# Reading a Binding Site, One Replacement at a Time: A Minibinder for PurS

The target is the bacterial protein PurS, a subunit of phosphoribosylformylglycinamidine synthase, which works in purine biosynthesis. The binder is an 83-residue minibinder that meets it mainly through its helices 2 and 3.

The site poses a mixed chemical problem. One stretch of the target, from P16 to N27, combines nonpolar residues (P16, A20, I21, L23) with polar or charged ones (Q17, K19, T24, N27). A second region, from C62 to I71, is largely loop, with L65, L66 and V70 set among polar N68 and charged E63 and K64. Between them, strand residues K40 and E72 carry opposite charges. A binder must cover the nonpolar patches without leaving the polar and charged groups poorly matched.

The target sequence is: MKARVHVSLKTGVLDPQGKAIGLTLANLGFTGLGEVRQGKLIELELTEDDAEAARKSVEEMCEKLLANTVIENYAIEFEDD

The starting binder sequence is: QNYEHEFEEVLEMFEKEDFDDDEELQELLELLEEIFEQFEEVDEQDGFSPVKKAYLKYEYFEDFQFVAEIFLLFLRRRRRRRQ

The predicted pose of the binder on its target:
């Protein structure tokens, strides 16, 4: 089973790297850009076959390591079935 | 790792530059200060394990390096325009 973890900043939290990317793209001559926000995609290969158990396990991984839950959200998607 | 010292040295160096007339450099410096604040707040989270703190601090350090490189590029462009 494969899980995709999307980690992103909570609404209203400043994204400094996203801002810097936006400034750079404007400096390169691109127009029509609004807000630029960056996130992380972490892909996990799991041996667990039960979707509910897998979700609980990945949620613990996010809480214990993958996300700064003070300022970030995470979303978990399963690729398989 | 000695990330805190490196953050402080870079910020101190950039703050000494005179760019009051350059809104982009001012914004980039504010972004660097925000990343450093986020980095410092990681240590204040008593519920984060030492491994989680190390993981997050490494990520904020990488973010800081990226934005600092952009600041340097904009600073060099400003120096060329003033020459």
């Amino acid at each position: 089973m494969k899980a995709r973890v999307h980690v992103s900043l909570k609404t209203g939290v400043l994204d400094p790297q996203g801002k810097a990317i936006g400034l750079t793209l404007a400096n390169l001559g691109f127009t029509g850009l609004g807000e630029v926000r960056q996130g992380k995609l972490i892909e996990l290969e799991l041996t667990e076959d039960d979707a509910e158990a897998a979700r609980k396990s990945v949620e613990e991984m996010c809480e214990k390591l993958l996300a700064n839950t003070v300022i970030e959200n995470y979303a978990i998607e399963f690729e398989d079935d | 790792q000695n990330y805190e010292h490196e953050f402080e040295e870079v910020l101190e160096m950039f703050e000494k530059e005179d760019f009051d007339d350059d809104e982009e450099l001012q914004e980039l410096l504010e972004l660097l200060e925000e990343i450093f604040e986020q980095f410092e707040e990681v240590d204040e989270q008593d519920g984060f394990s030492p491994v989680k703190k190390a993981y997050l601090k490494y990520e904020y350090f990488e973010d800081f390096q990226f934005v600092a490189e952009i600041f340097l590029l904009f600073l060099r462009r400003r120096r060329r325009r003033r020459q």

In the starting design, helix 2 lies along the first stretch and the loop before helix 3 reaches V70 and N68. Helix 3 runs from the second region, past K40, to N27. Both the structures and the effects described here are computed predictions, judged at the binding interface, and none has been measured. Each step is compared with the running best, the design that holds the lead at that moment.

## 1. Q38->Y

Q38 sits on the binder's helix 2, and this step replaces it with tyrosine. The new design scores far above the start and becomes the running best. The glutamine makes only slight contact with the target's L14, P16 and I71. Y38 lies firmly against P16 and I71, and its side chain hydrogen-bonds to the backbone of L14. A likely reason is that tyrosine pairs a large aromatic ring with a polar hydroxyl, which suits a site that is part nonpolar and part exposed backbone.

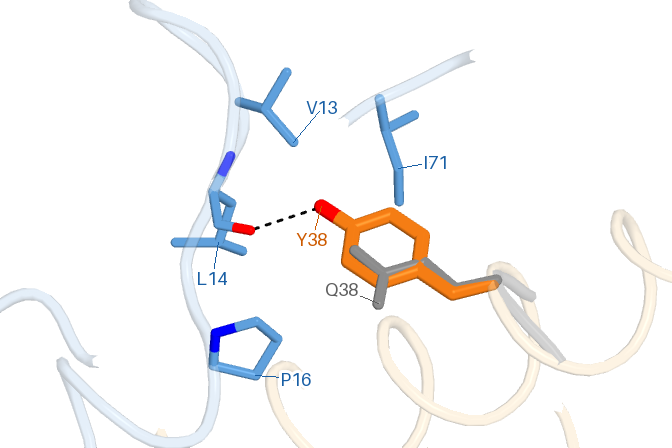
Close-up of Q38->Y, with the old side chain in gray, the new one in orange and target residues V13, L14, P16 and I71 in blue. Dashes in these pictures mark polar contacts in a single prediction; some don't hold up in repeat predictions, and the text doesn't count them.

## 2. L56->H + I70->V + L73->M

All three replacements are on helix 3. Together they outperform the running best in silico, and the trio is carried forward. L56 rests on the target's N68; H56 touches A67 and N68 and hydrogen-bonds through its side chain to the backbone of L65 and N68. V70 makes only light contact with A20 and T24, much as I70 does with T24, while M73 gains contact with T24 and N27. Histidine's polar ring plausibly fits this polar surface better than leucine does, but the three changes arrive together, so the gain cannot be assigned to any one of them.

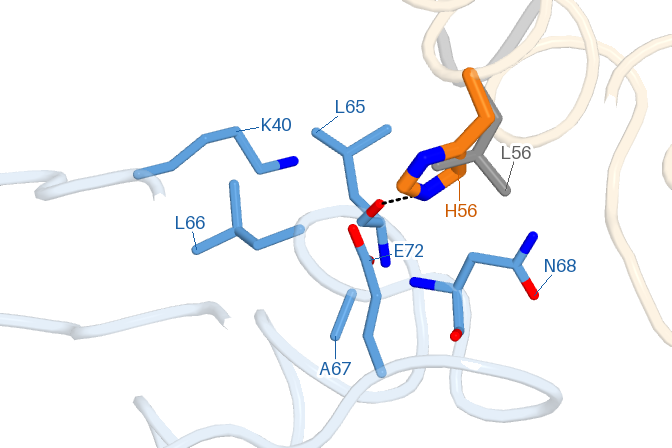
Close-up of L56->H beside target residues K40, L65, L66, A67, N68 and E72.

## 3. V51->A

V51 is near the start of helix 3. Trimming it to alanine leaves the predicted affinity about the same, and the running best stands. Both side chains only graze the target's L65. With so little contact to begin with, the smaller side chain probably has little to lose.

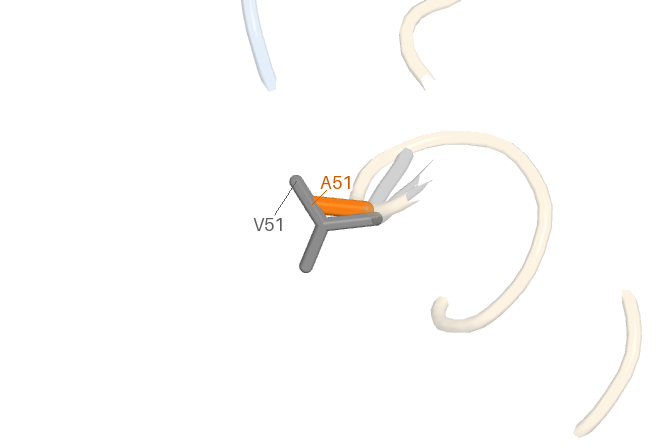
Close-up of V51->A, where no target residue is close enough to be drawn.

## 4. Y38->Q

This step returns position 38 to its original glutamine while keeping the other changes. The calculation disfavors it, and Y38 stays. The hydrogen bond to the backbone of L14 disappears, as does the close contact with P16 and I71, leaving glutamine in slight contact with L14 and P16. The result agrees with the first step: glutamine is polar but has no aromatic ring to cover the nonpolar surface here.

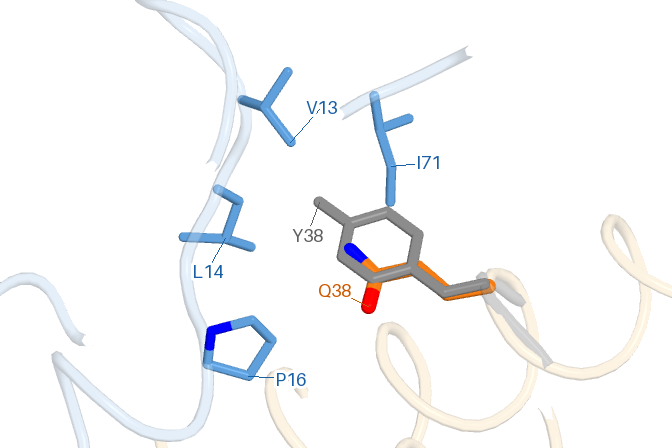
Close-up of Y38->Q beside target residues V13, L14, P16 and I71.

## 5. E27->D + E59->K + F66->R

One replacement falls on helix 2 and two on helix 3. The combination scores below the running best and is dropped. E27 forms a salt bridge with the target's K19, whereas the shorter D27 only grazes L23. E59 forms a salt bridge with K40; K59 still touches K40 but pairs with E72 instead. F66 covers Q17, A20 and I21, while R66 loses those contacts and brings a positive charge near K40, which is also positive. Poorer charge matching is a reasonable suspicion, though this design cannot say how much each replacement costs.

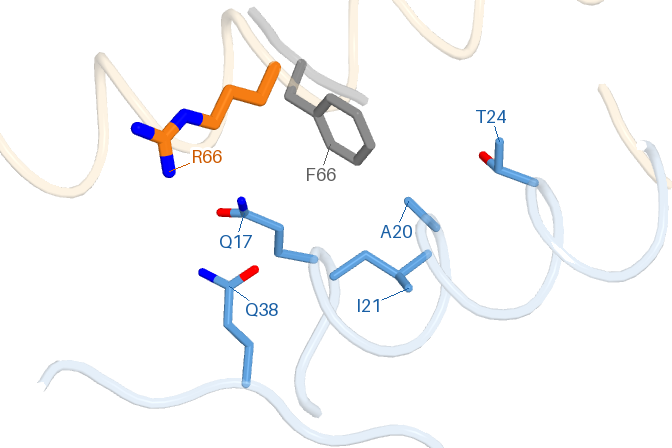
Close-up of F66->R beside target residues Q17, A20, I21, T24 and Q38.

## 6. E27->Q + S49->D + F74->M

These changes touch helix 2, the loop and helix 3. The trio is predicted to weaken binding by a large margin, so the running best is unchanged. Q27 loses the salt bridge with K19 and rests on L23. S49 has only slight contact with K64, and D49 has none that is steady. M74 keeps F74's contacts with L23 and N27. Elsewhere, E34 loses its contact with P16, Y38 with I71 and Q45 with V70. Losing the charge at position 27 may contribute, but the contacts do not show which replacement does the most harm.

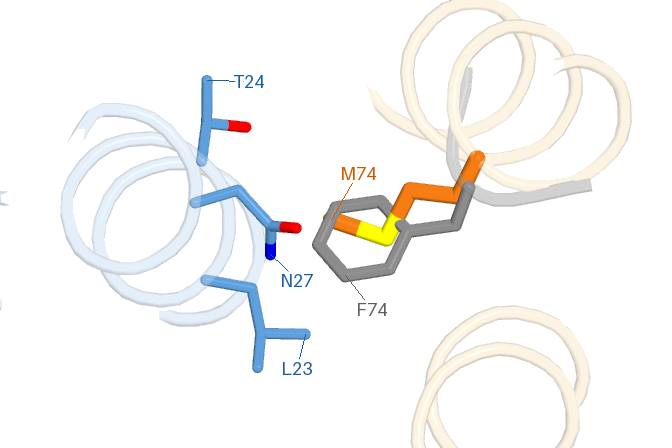
Close-up of F74->M beside target residues L23, T24 and N27.

## 7. K52->R + Y55->W

Both positions are on helix 3, facing the target's second region. The pair underperforms the running best by a wide margin in silico. In the running best, K52 hydrogen-bonds through its side chain to the backbone of E63 and A67 and lies against K64 and L65, while Y55 covers L65 and L66. The model cannot place the altered binder with confidence, so there are no new contacts to interpret. Arginine keeps the positive charge and tryptophan the aromaticity, yet both are larger, and a problem of fit is possible.

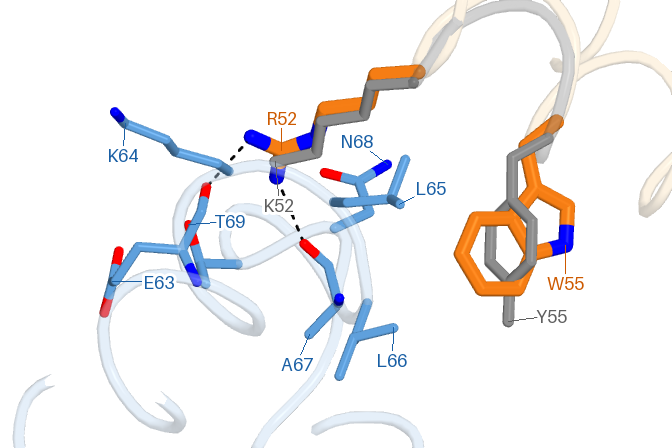
Close-up of K52->R and Y55->W beside target residues E63, K64, L65, L66, A67, N68 and T69.

## 8. E59->K

Here the charge reversal at position 59 on helix 3 is tried alone. It scores below the running best, and E59 is kept. The glutamate rests on K40 and forms a salt bridge with it. K59 stays against K40 but makes its salt bridge with E72. A likely cost is that lysine places a positive charge beside the positive K40, even though it finds a partner in E72. The replacement is therefore unfavorable by itself, not only in company.

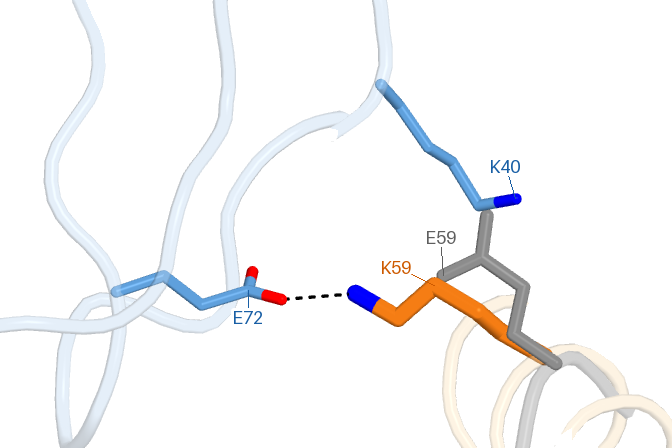
Close-up of E59->K beside target residues K40 and E72.

## 9. F66->V

F66, on helix 3, is replaced by valine with nothing else changed. Predicted affinity decreases, and F66 remains. The phenylalanine covers Q17, A20 and I21; V66 keeps only Q17. L28 gains contact with A20 and V67 with Q17, but these do not restore the ranking. The simplest inference is size: valine is nonpolar too, but too small to cover the same surface.

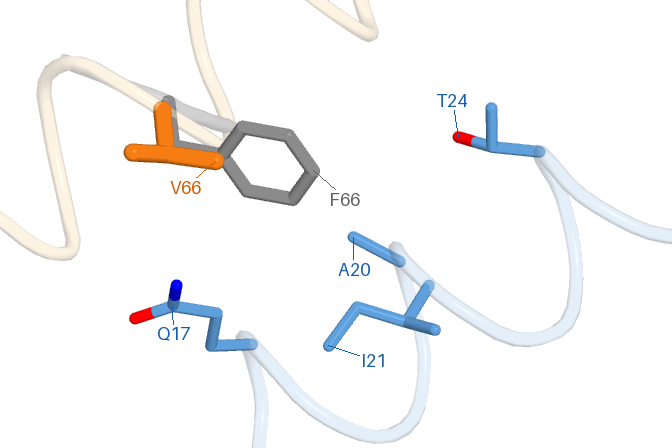
Close-up of F66->V beside target residues Q17, A20, I21 and T24.

## 10. E34->Q + K52->P + F74->S

One replacement is on helix 2 and two are on helix 3. The calculation strongly disfavors the set, and the running best holds. Before the change, E34 touches L14 and P16, K52 bonds to the backbone of E63 and A67, and F74 covers L23 and N27. Afterwards the binder has no reliable predicted placement. Proline is a poor fit within a helix and lacks lysine's polar side chain, so it is a plausible contributor, but the other two changes may matter as well.

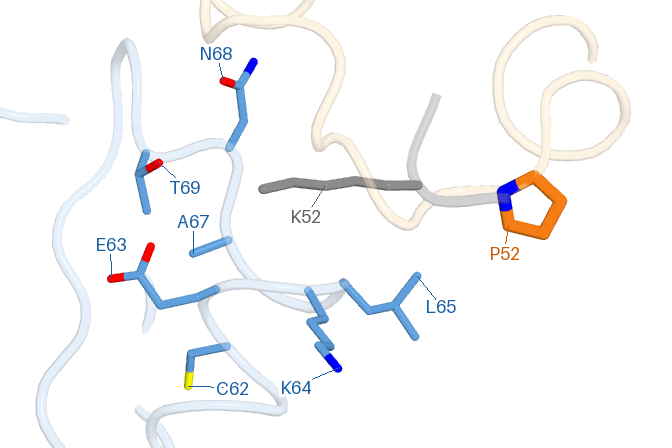
Close-up of K52->P, laid onto the earlier design's pose, beside target residues C62, E63, K64, L65, A67, N68 and T69.

## 11. F48->L + E59->A + F74->I

F48 is in the loop, and the other two positions are on helix 3. This design falls far below the running best and is set aside. F48 rests on N68 and V70, E59 pairs with K40, and F74 covers L23 and N27. With the three replacements, the predicted pose is too uncertain to read. Two aromatic rings and one negative charge go at once, which may leave less to hold the binder in place; their separate shares are unknown.

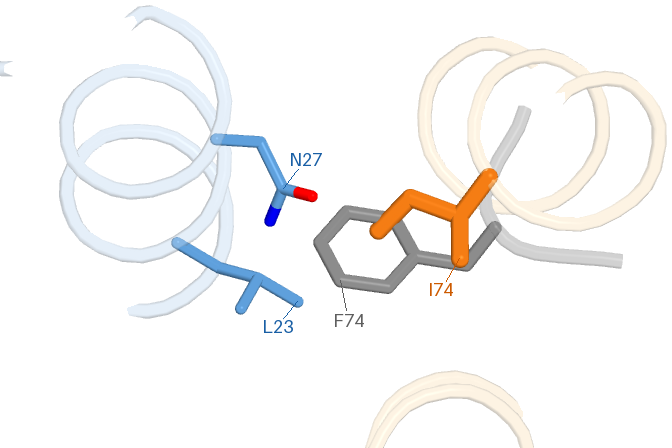
Close-up of F74->I beside target residues L23 and N27.

## 12. E27->V + Y55->F + F74->Y

This step changes one helix 2 position and two on helix 3. It is predicted to weaken binding severely, so nothing is carried forward. E27 forms a salt bridge with K19, Y55 covers L65 and L66, and F74 covers L23 and N27. Again the model offers no trustworthy arrangement for the new side chains. Valine cannot offer K19 an opposite charge, a sensible partial reason, but the two subtler aromatic exchanges cannot be cleared or blamed.

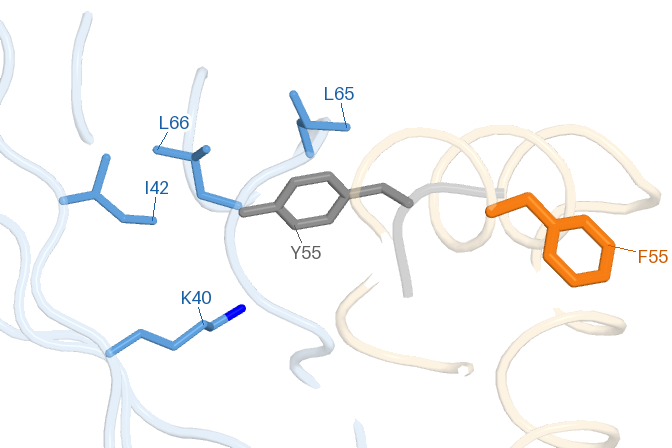
Close-up of Y55->F, laid onto the earlier design's pose, beside target residues K40, I42, L65 and L66.

## 13. K52->F

Position 52 on helix 3 is now changed alone, from lysine to phenylalanine. The result ranks far below the running best. F52 touches plenty of the target, namely K64, L65, A67 and N68, but the hydrogen bonds to the backbone of E63 and A67 are gone. Nearby, Q45 loses V70, F48 loses N68, and H56 loses its bond to the backbone of N68. Phenylalanine's nonpolar side chain cannot replace lysine's hydrogen bonds, and added contact does not seem to compensate.

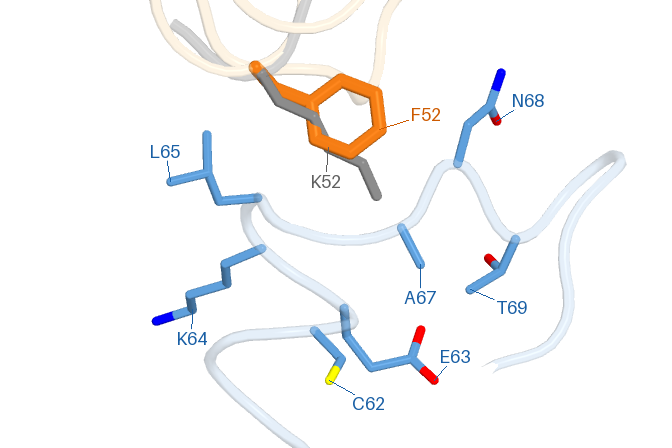
Close-up of K52->F beside target residues C62, E63, K64, L65, A67, N68 and T69.

## 14. F48->E + V70->T

The first position is in the loop, the second on helix 3. Together they score far below the running best, which stays as it was. F48 rests on N68 and V70, whereas E48 has no steady contact. T70 lies against A20, where V70 makes only light contact with A20 and T24. E34, Y38 and Q45 also lose contacts with P16, I71 and V70 respectively. Exchanging a nonpolar ring for a charged side chain is a likely problem at position 48, though the pair is not separated.

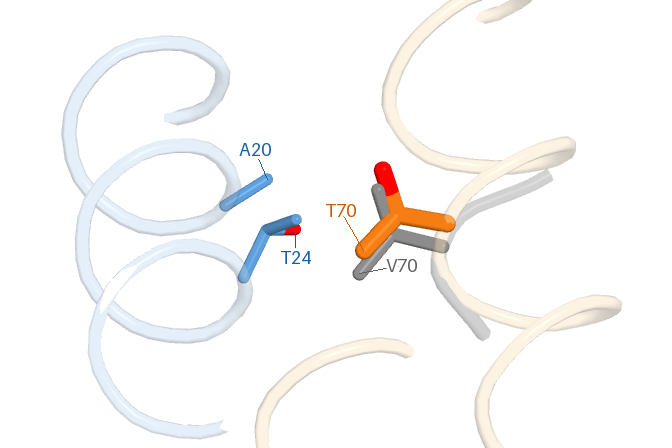
Close-up of V70->T beside target residues A20 and T24.

## 15. L31->A + D63->T

L31 is on helix 2 and D63 on helix 3. The pair is favored by the calculation and becomes the running best. L31 touches L14, P16 and K19, while A31 keeps only P16. D63 lies against Q17; T63 does too, and adds a hydrogen bond to it. L28 gains A20 and Y38 gains V13, while E34 loses P16 and M73 loses T24. The smaller alanine may let the neighboring side chains settle differently, but the contacts do not settle which replacement brings the gain.

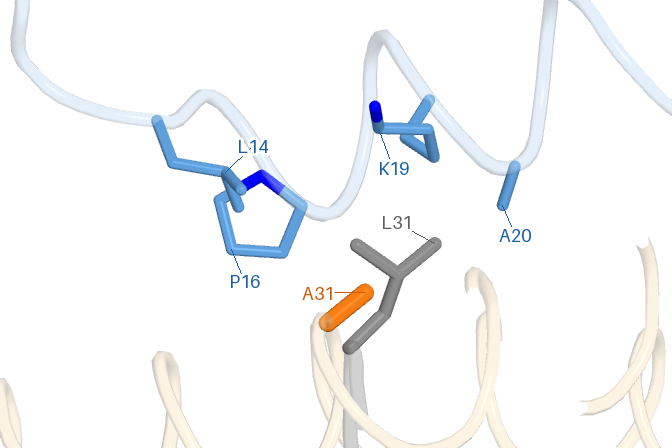
Close-up of L31->A beside target residues L14, P16, K19 and A20.

## 16. M13->E + V51->A

M13 is on helix 1, and V51 returns from an earlier step. The predicted affinity is essentially unchanged, so the running best is retained. Neither M13 nor E13 has a steady contact with the target, and position 51 only grazes L65 with either side chain. Replacements this far from the main contacts would be expected to matter little at the interface.

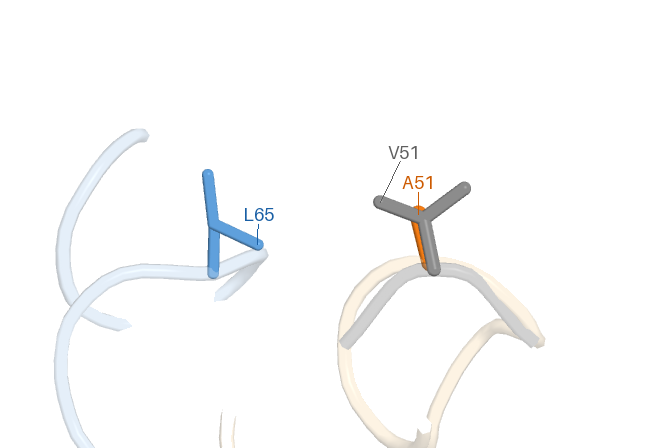
Close-up of V51->A beside target residue L65.

## 17. E24->D + I35->S + E37->K

All three positions are on helix 2. The design ranks level with the running best, which is not replaced. D24 settles against L23, where E24 only brushes it. S35 still touches P16, as I35 does, and position 37 has no steady contact before or after. The largely preserved contacts fit the flat result, although small opposing effects could be hidden within the trio.

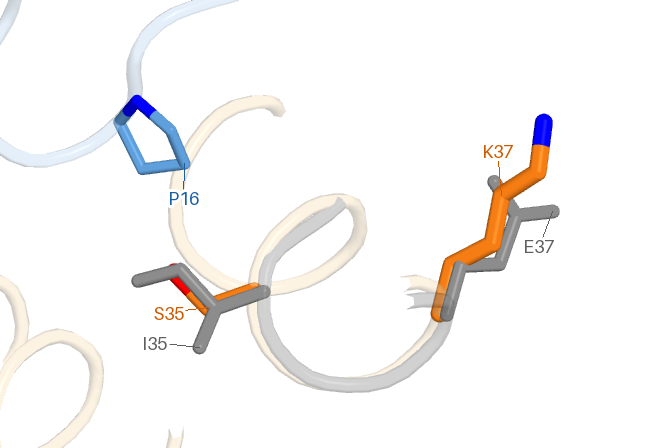
Close-up of I35->S and E37->K beside target residue P16.

## The best design and what this target wants

The overall best is the design from step 15. It carries Q38->Y, L56->H, I70->V, L73->M, L31->A and D63->T, and it ranks far above the start.

The final binder sequence is: QNYEHEFEEVLEMFEKEDFDDDEELQELLEALEEIFEYFEEVDEQDGFSPVKKAYHKYEYFETFQFVAEVFLMFLRRRRRRRQ

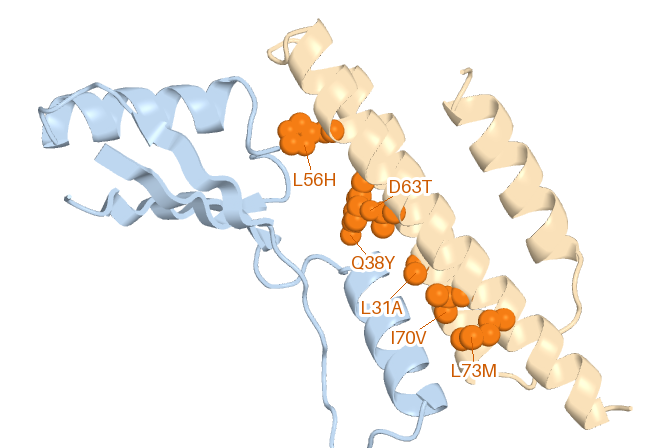
The whole final complex, with the target in pale blue, the binder in pale orange and the side chains that differ from the start as orange spheres.

The predictions favor a binder that matches each part of this surface with a different kind of side chain. Near L14, P16 and I71, position 38 wants an aromatic side chain that can also hydrogen-bond; tyrosine beats glutamine in both directions. Beside E63 and A67, position 52 wants lysine. Phenylalanine fails there alone, while arginine and proline fail only in company.

Position 59 wants a negative charge facing K40, and lysine is unfavorable there by itself. Position 66 wants a large nonpolar side chain over Q17, A20 and I21, since valine alone falls short. The evidence is softer elsewhere. Every design that changes E27, F48, Y55 or F74 ranks lower, but always with other replacements present, so keeping these residues is prudent rather than proven. Histidine at 56 and threonine at 63 bring polar contacts in favorable combinations, yet neither is tested alone.

What to avoid is trading a well-matched polar or charged contact for mere bulk, placing a positive charge beside K40, or shrinking the ring over A20 and I21. Position 51 tolerates alanine, and changes at 13, 24, 35 and 37 appear neutral in the combinations tried, so these are gentler places to vary the sequence.